Editing a minibinder against a HicB-like antitoxin

The target, a HicB-like antitoxin domain-containing protein: MSLKFTIIYHKESKWYVAFCPDLGVTSQGETLEKAQDNIKEAIELYLEDAPKEEVARFTDTPFVETIEINKV

The starting binder, 83 residues long: MKRALDIIKKQAKEVNKHVDDANEGNIPIIFSAFATVVQLYESAVRIAKKGEPLDEEVIKELEEIKKLLDETFERIVEKAKKL

The predicted pose of the binder on its target:
């Protein structure tokens, strides 16, 4: 059984931010690749202490969408 | 355990480094990344307390990380005050 987590990346000034909304985990990196490596490592550590029943539900890929809101 | 502490320390140092580039727009993101590292640190402490008597090397690393986290928090707060 493999667990699947959603990661959202965006560039902030001089670095990249990686956020996992499923777990509330945030990492950073000076490159996208480093941010990817860091969030993976952070999630792996998080899972070492997490109750298995709390994370067992992350087995499916969610539907993800970006929407645009025009503020007037 | 040692690999976990190395990862936590690395990520704490990255948060500390990024404080230099903090601004009004990104300070909440820096706090969020800091909170993640604190959470991982607390998890490592819980795991260590459940194990066999602690290795002196692990205790030293935990103390070192704690000092880095305290310093980093102070820097984030000081930067936020100027915003």
């Amino acid at each position: 059984m493999s667990l699947k987590f959603t990661i959202i990346y965006h560039k902030e000034s001089k670095w990249y931010v990686a956020f996992c909304p499923d777990l509330g985990v945030t990492s950073q990196g000076e490159t996208l690749e480093k941010a990817q490596d860091n969030i993976k490592e952070a999630i792996e550590l998080y899972l070492e202490d997490a109750p298995k029943e709390e994370v067992a539900r992350f087995t499916d890929t969610p539907f993800v969408e970006t929407i645009e809101i025009n503020k007037v | 355990m040692k690999r976990a502490l190395d990862i936590i320390k690395k990520q704490a140092k990255e948060v500390n480094k990024h404080v230099d580039d903090a601004n009004e727009g990104n300070i909440p993101i820096i706090f969020s990344a800091f909170a993640t590292v604190v959470q991982l640190y607390e998890s490592a402490v819980r795991i260590a307390k459940k194990g066999e008597p602690l290795d002196e090397e692990v205790i030293k690393e935990l103390e070192e990380i704690k000092k880095l986290l305290d310093e980093t928090f102070e820097r984030i707060v000081e930067k936020a005050k100027k915003l």

The target's site had a strand region, including W15, V17, T26 and Q28, and a helical region, where hydrophobic A42, L45 and Y46 lay among N38 and acidic E41, E48 and D49. The binder met both with its first two helices. All structures and binding outcomes described here were computed predictions, not measurements.

Step 1 made H18A+D21Q in helix 1. Binder H18 had touched target W15 and hydrogen-bonded to Q28, while D21 formed a salt bridge with target K14. The pair was likely a setback. A18 only grazed Q28, and neutral Q21 touched just W15, so the lost polar contacts probably mattered.

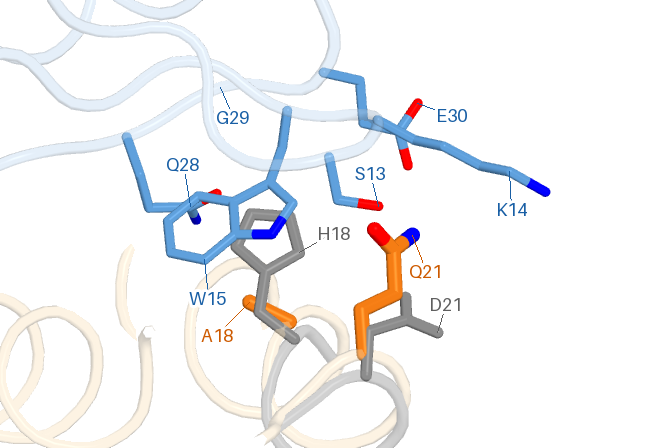
H18A+D21Q near target K14, W15 and Q28, with old side chains gray, new ones orange and target residues blue. Throughout, dashed lines are the polar contacts of just the one model drawn; the text follows the consensus of the predictions, so the two can differ.

Step 2 made D21F+S32Q+L40I, again from the start. Besides D21's bridge, this involved helix 2, where S32 hydrogen-bonded to target T26 and L40 rested against A42, L45 and Y46. Introducing these edits was predicted to lower binding. The bridge and hydrogen bond disappeared, and I40 reached only L45. Any of these losses could have been responsible.

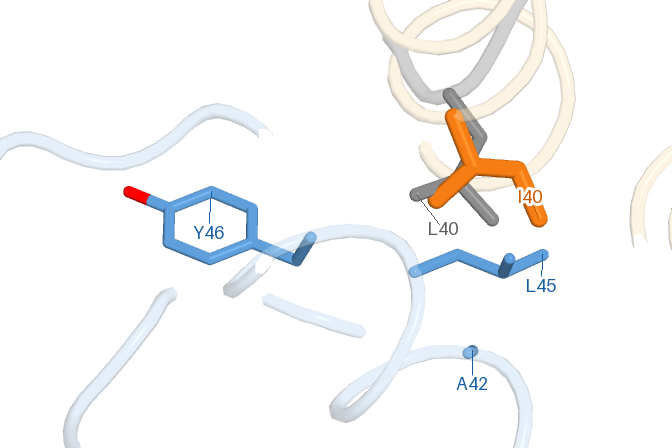
L40I beside target A42, L45 and Y46.

Step 3, D21E+S32V, revisited the partners of target K14 and T26. These binder edits weakened modelled binding. E21 kept the charge but not the bridge, suggesting that length mattered, and valine had no hydroxyl for T26. Hydrogen bonds from helix 1 to target N38 and Q28 also went.

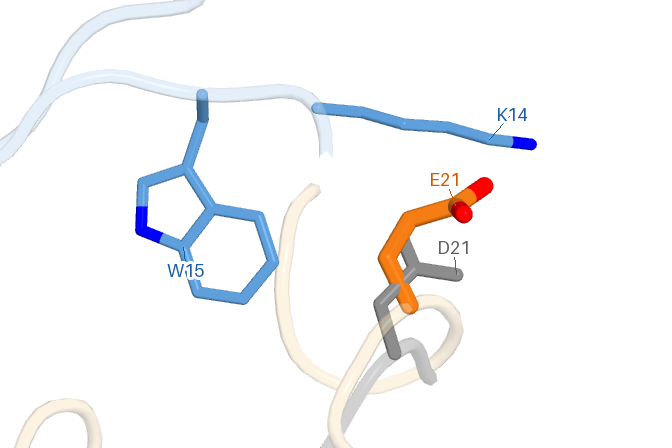
D21E beside target K14 and W15.

Step 4 made I29F+L40M in helix 2, where I29 touched target V17 and L40 covered the hydrophobic patch. This was likely a change for the worse. F29 added contact with target E12, but M40 kept only A42, perhaps leaving the patch poorly covered.

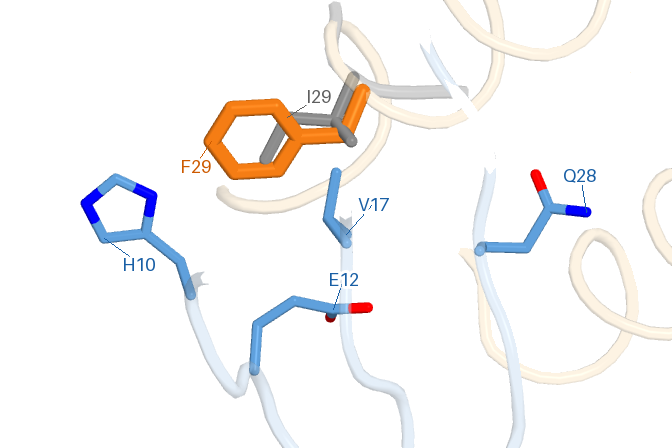
I29F near target E12, V17 and Q28.

Step 5 made H18S+N26Y+A33V. H18 had engaged target W15 and Q28, while in helix 2, N26 touched target E12 and A33 touched Q28. Introducing the set was predicted to raise binding, and it became the running best. S18 kept the Q28 hydrogen bond, Y26 lay across E12, W15 and V17 while bonding to Q28, and V33 reached T26, S27 and Q28. Fuller coverage of the strands probably helped, though no single edit could be credited.

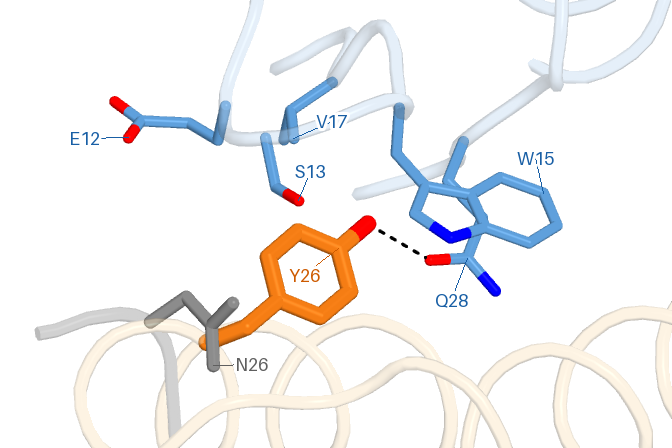
N26Y among target E12, W15, V17 and Q28.

Step 6 made E14I+V33S+R46P. Binder E14 had hydrogen-bonded to target N38, V33 lay against the strand, and R46 paired with target D49. These substitutions weakened predicted binding. I14 touched W15 and Q28 instead, S33 held only Q28, and P46 lost the salt bridge. Proline may also have disturbed helix 2.

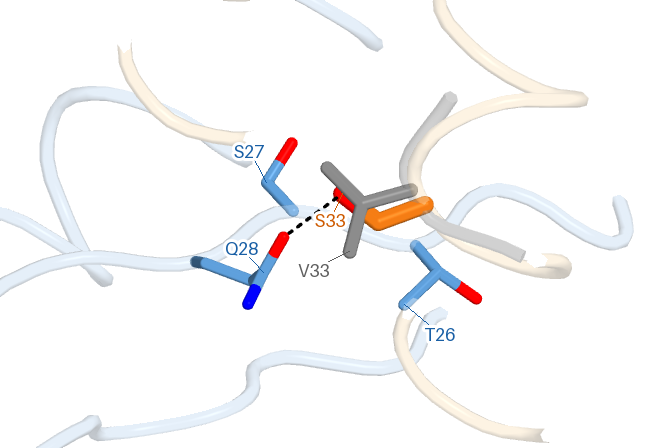
V33S beside target T26, S27 and Q28.

Step 7, L40E+S43R, changed the leucine on the hydrophobic patch and a helix 2 serine bonded to target D49. It was likely a large setback. E40 still touched A42 and L45, plausibly a costly place to bury a charge, while R43 met Y46 rather than D49.

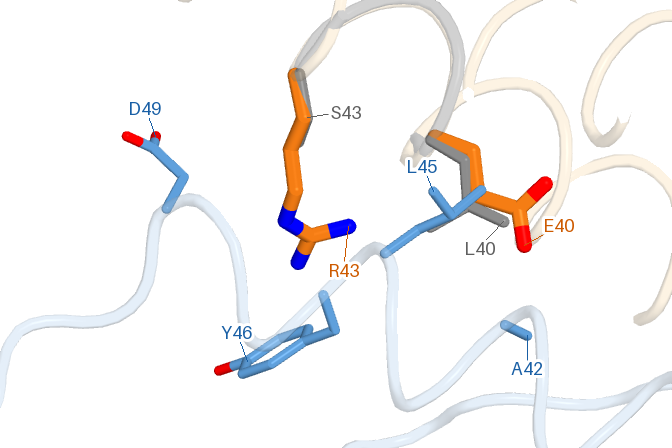
L40E+S43R near target A42, L45, Y46 and D49.

Step 8 made V15I+N23D+Y26N. Binder V15 and loop residue N23 had only brushed target Q28 and S13, respectively, whereas Y26 spanned the strands. Introducing these edits was expected to lower binding. I15 remained peripheral, D23 had no lasting contact, and N26 merely grazed S13. Losing the aromatic ring seemed the likeliest cause.

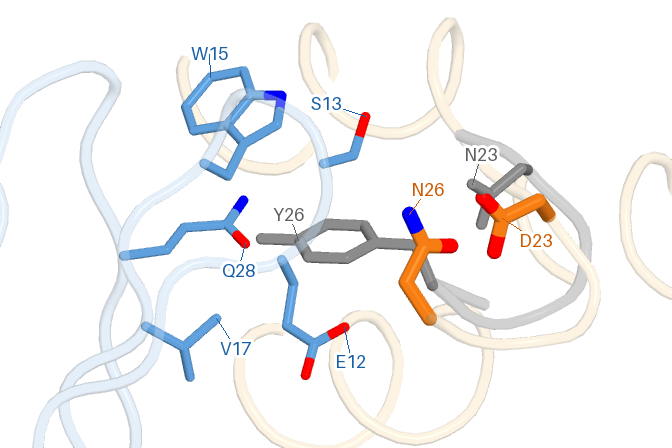
Y26N+N23D near target E12, S13, W15, V17 and Q28.

Step 9 made I7L+T36L. I7 in helix 1 had touched target E41 and L45, while T36 in helix 2 touched V25 and T26 and hydrogen-bonded to the T26 backbone. This pair in the binder sharply weakened predicted binding. L7 kept the same partners, but L36 sat against V25 and A42 without the backbone bond, suggesting that threonine's hydroxyl had been an anchor.

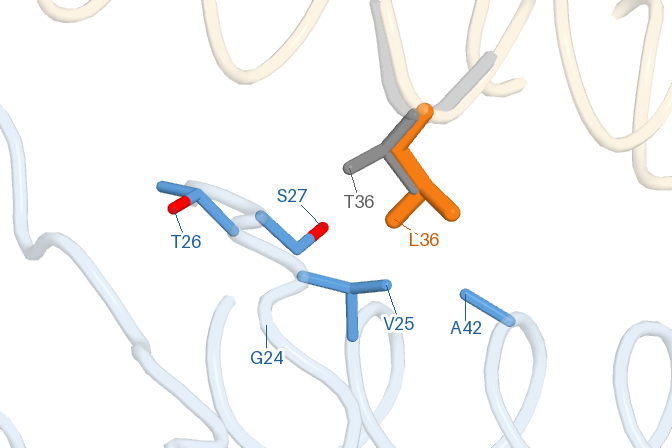
T36L near target V25, T26 and A42.

Step 10 made Q39I+L40I in helix 2, where Q39 touched target Y46 beside L40's patch. It was likely a wash, and the edits were not kept. Both isoleucines preserved the old contacts, so position 40 apparently tolerated another hydrophobic shape when the patch stayed covered.

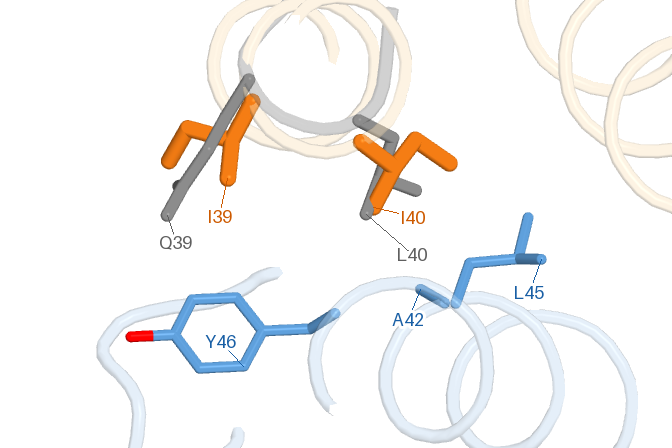
L40I+Q39I beside target A42, L45 and Y46.

Step 11 made Q11H+I29S. Q11 in helix 1 had hydrogen-bonded to target E41 and the N38 backbone, while I29 touched target E12 and V17. Introducing the pair was predicted to raise binding, giving a new running best. H11 still touched N38 and bonded to E41, and S29 gained a hydrogen bond to E12. Binder E14 and D21 also gained bonds to Q28 and W15, respectively. A small hydroxyl may have suited acidic E12, but neither edit was tested alone.

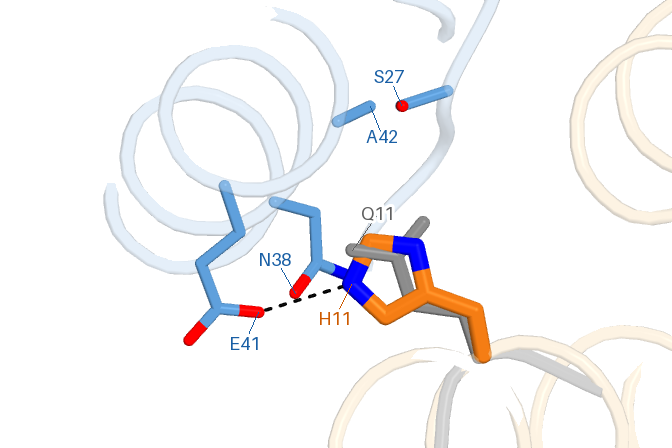
Q11H near target S27, N38 and E41.

Step 12 made V15H+E56P. V15 had skimmed target Q28, and E56 in helix 3 had no stable target contact. These binder edits weakened computed binding. H15 settled against Q28 and P56 stayed unengaged, so the contacts explained little. Proline may have destabilized its helix.

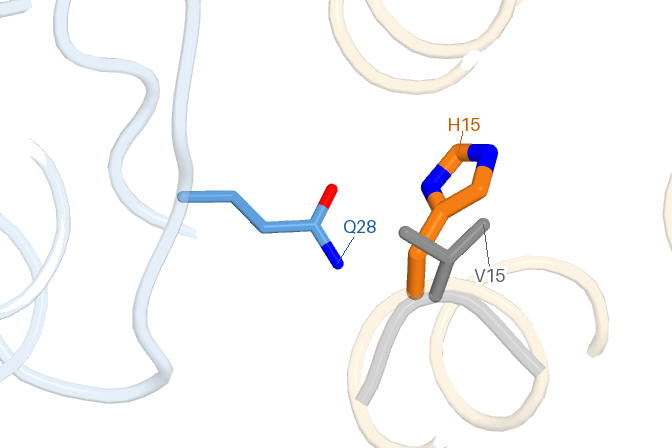
V15H beside target Q28.

Step 13 made E14Y+V15L+V33K. E14 had bonded to target N38 and, through its backbone, Q28. V15 was peripheral, and V33 covered target T26 to Q28. The set was likely a major setback. Y14 touched W15, Q28 and N38 without those bonds, L15 stayed peripheral, and K33 lost S27. Binder Y26 also left W15 and V17, suggesting that the larger side chains crowded the strand region.

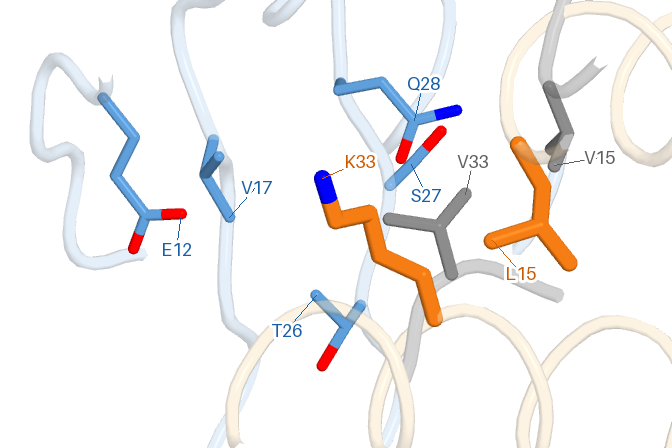
V33K+V15L near target T26, S27 and Q28.

Step 14 made A4G+I8A+K17W in helix 1. A4 had grazed target L45, I8 rested on it, and K17 paired with target E30. Introducing these edits was predicted to lower binding greatly. G4 remained marginal, while A8 and W17 held no lasting contact. The lost packing and salt bridge could have contributed, as could glycine's tendency to loosen helices.

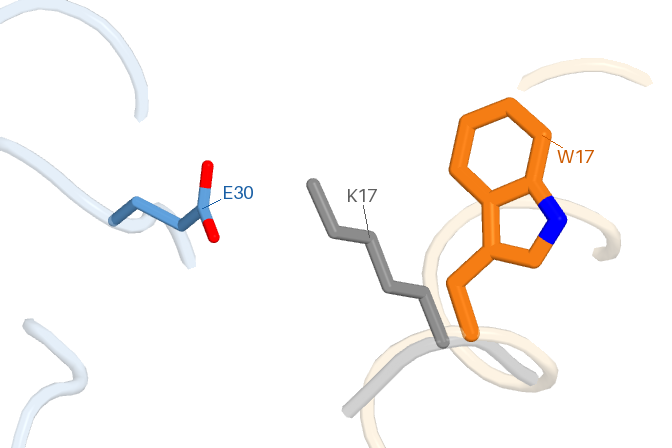
K17W beside target E30.

Step 15, A4R+K10R, changed the same alanine near target L45 and a helix 1 lysine paired with target E41. These binder edits strengthened predicted binding and were carried into the running best. R4 lay against L45 and formed a salt bridge with E48, while R10 kept the E41 bridge. Arginine's long chain and positive tip plausibly suited a hydrophobic patch with an acidic rim, although the edits were not separated.

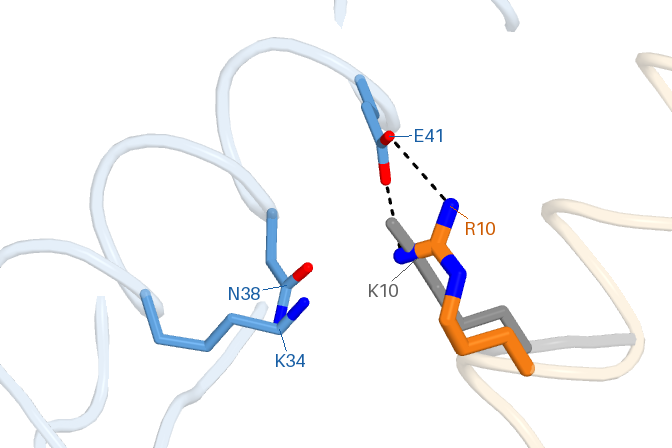
K10R near target K34, N38 and E41.

Step 16 made E14Y+Y26T. E14 had touched target W15 and bonded to N38, while Y26 spread across the strands. This was likely a severe setback. The binder could not be placed reliably, so no new contacts could be read. Removing both the N38 partner and the ring at 26 may have undermined the interface.

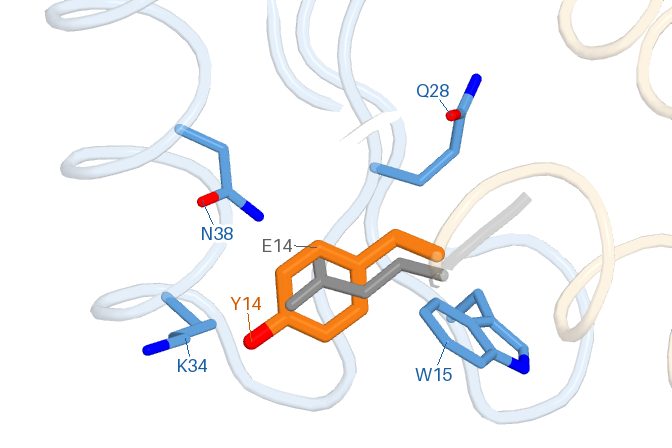
E14Y with target W15, Q28, K34 and N38.

Step 17 made R4E+I7R. Both old residues had rested on target L45, with R4 also bridging to E48. Introducing the pair was expected to lower binding steeply. Again no dependable bound arrangement emerged. E4 might have repelled target E48, and R7 might have put charge where a compact hydrophobic group had fitted.

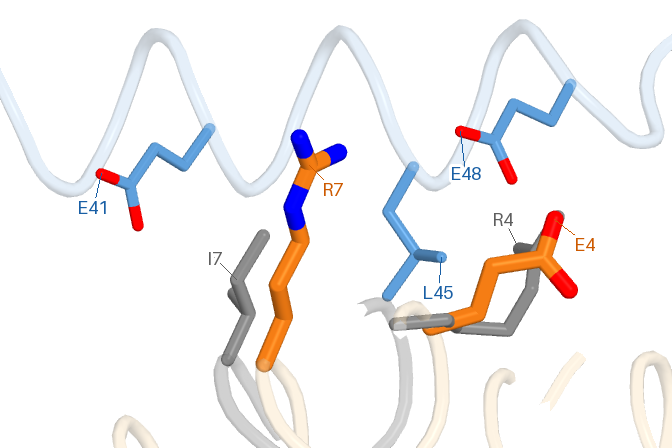
R4E+I7R with target E41, L45 and E48.

Step 18 made N23D+Y26E+V58T. N23 had brushed target S13, Y26 covered the strands, and V58 in helix 3 had no regular target partner. These binder edits weakened modelled binding. D23 and T58 were unengaged, while E26 bonded to the S13 backbone but gave up W15, V17 and Q28. Its negative charge near target E12 probably added to the cost.

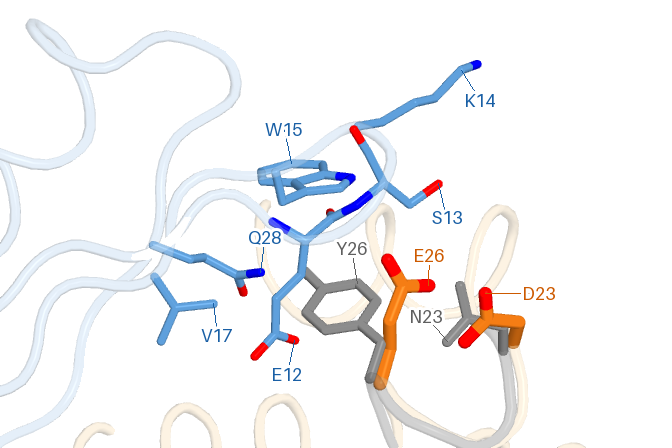
Y26E+N23D near target E12, S13, W15 and V17.

The overall best came from step 15 and carried A4R+K10R+Q11H+H18S+N26Y+I29S+A33V. It was predicted to bind far better than the start, with a confidently modelled interface.

Its sequence: MKRRLDIIKRHAKEVNKSVDDANEGYIPSIFSVFATVVQLYESAVRIAKKGEPLDEEVIKELEEIKKLLDETFERIVEKAKKL

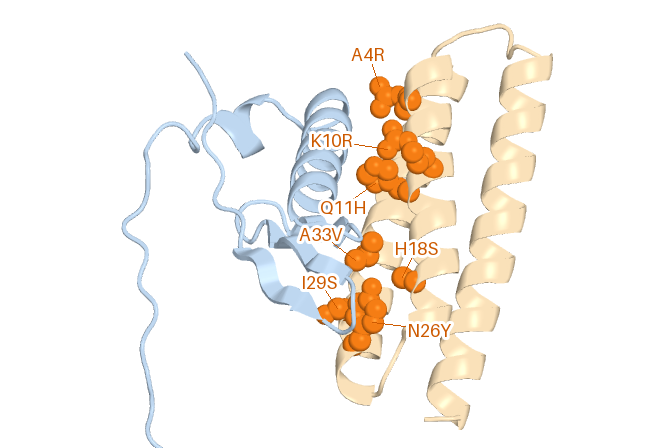
The final complex, with the target pale blue, the binder pale orange and side chains that differ from the start as orange spheres.

Against the target's strands, the predictions favored tyrosine at binder position 26, valine at 33, small hydrogen-bonding residues at 18 and 29, and threonine at 36 to meet the T26 backbone. Beside them, binder D21 and K17 complemented the target's loop charges, K14 and E30.

Against the target's helical region, they favored hydrophobic side chains at binder positions 7 and 40, surrounded by polar partners: R4 for target E48, R10 and H11 for E41, E14 for N38, and S43 and R46 for D49. They disfavored designs with charge at 7, 33 or 40, acids facing target E12 or E48, bulky uncharged residues at 14, or proline or glycine added to helices. Because every step combined edits, these preferences remained inferences.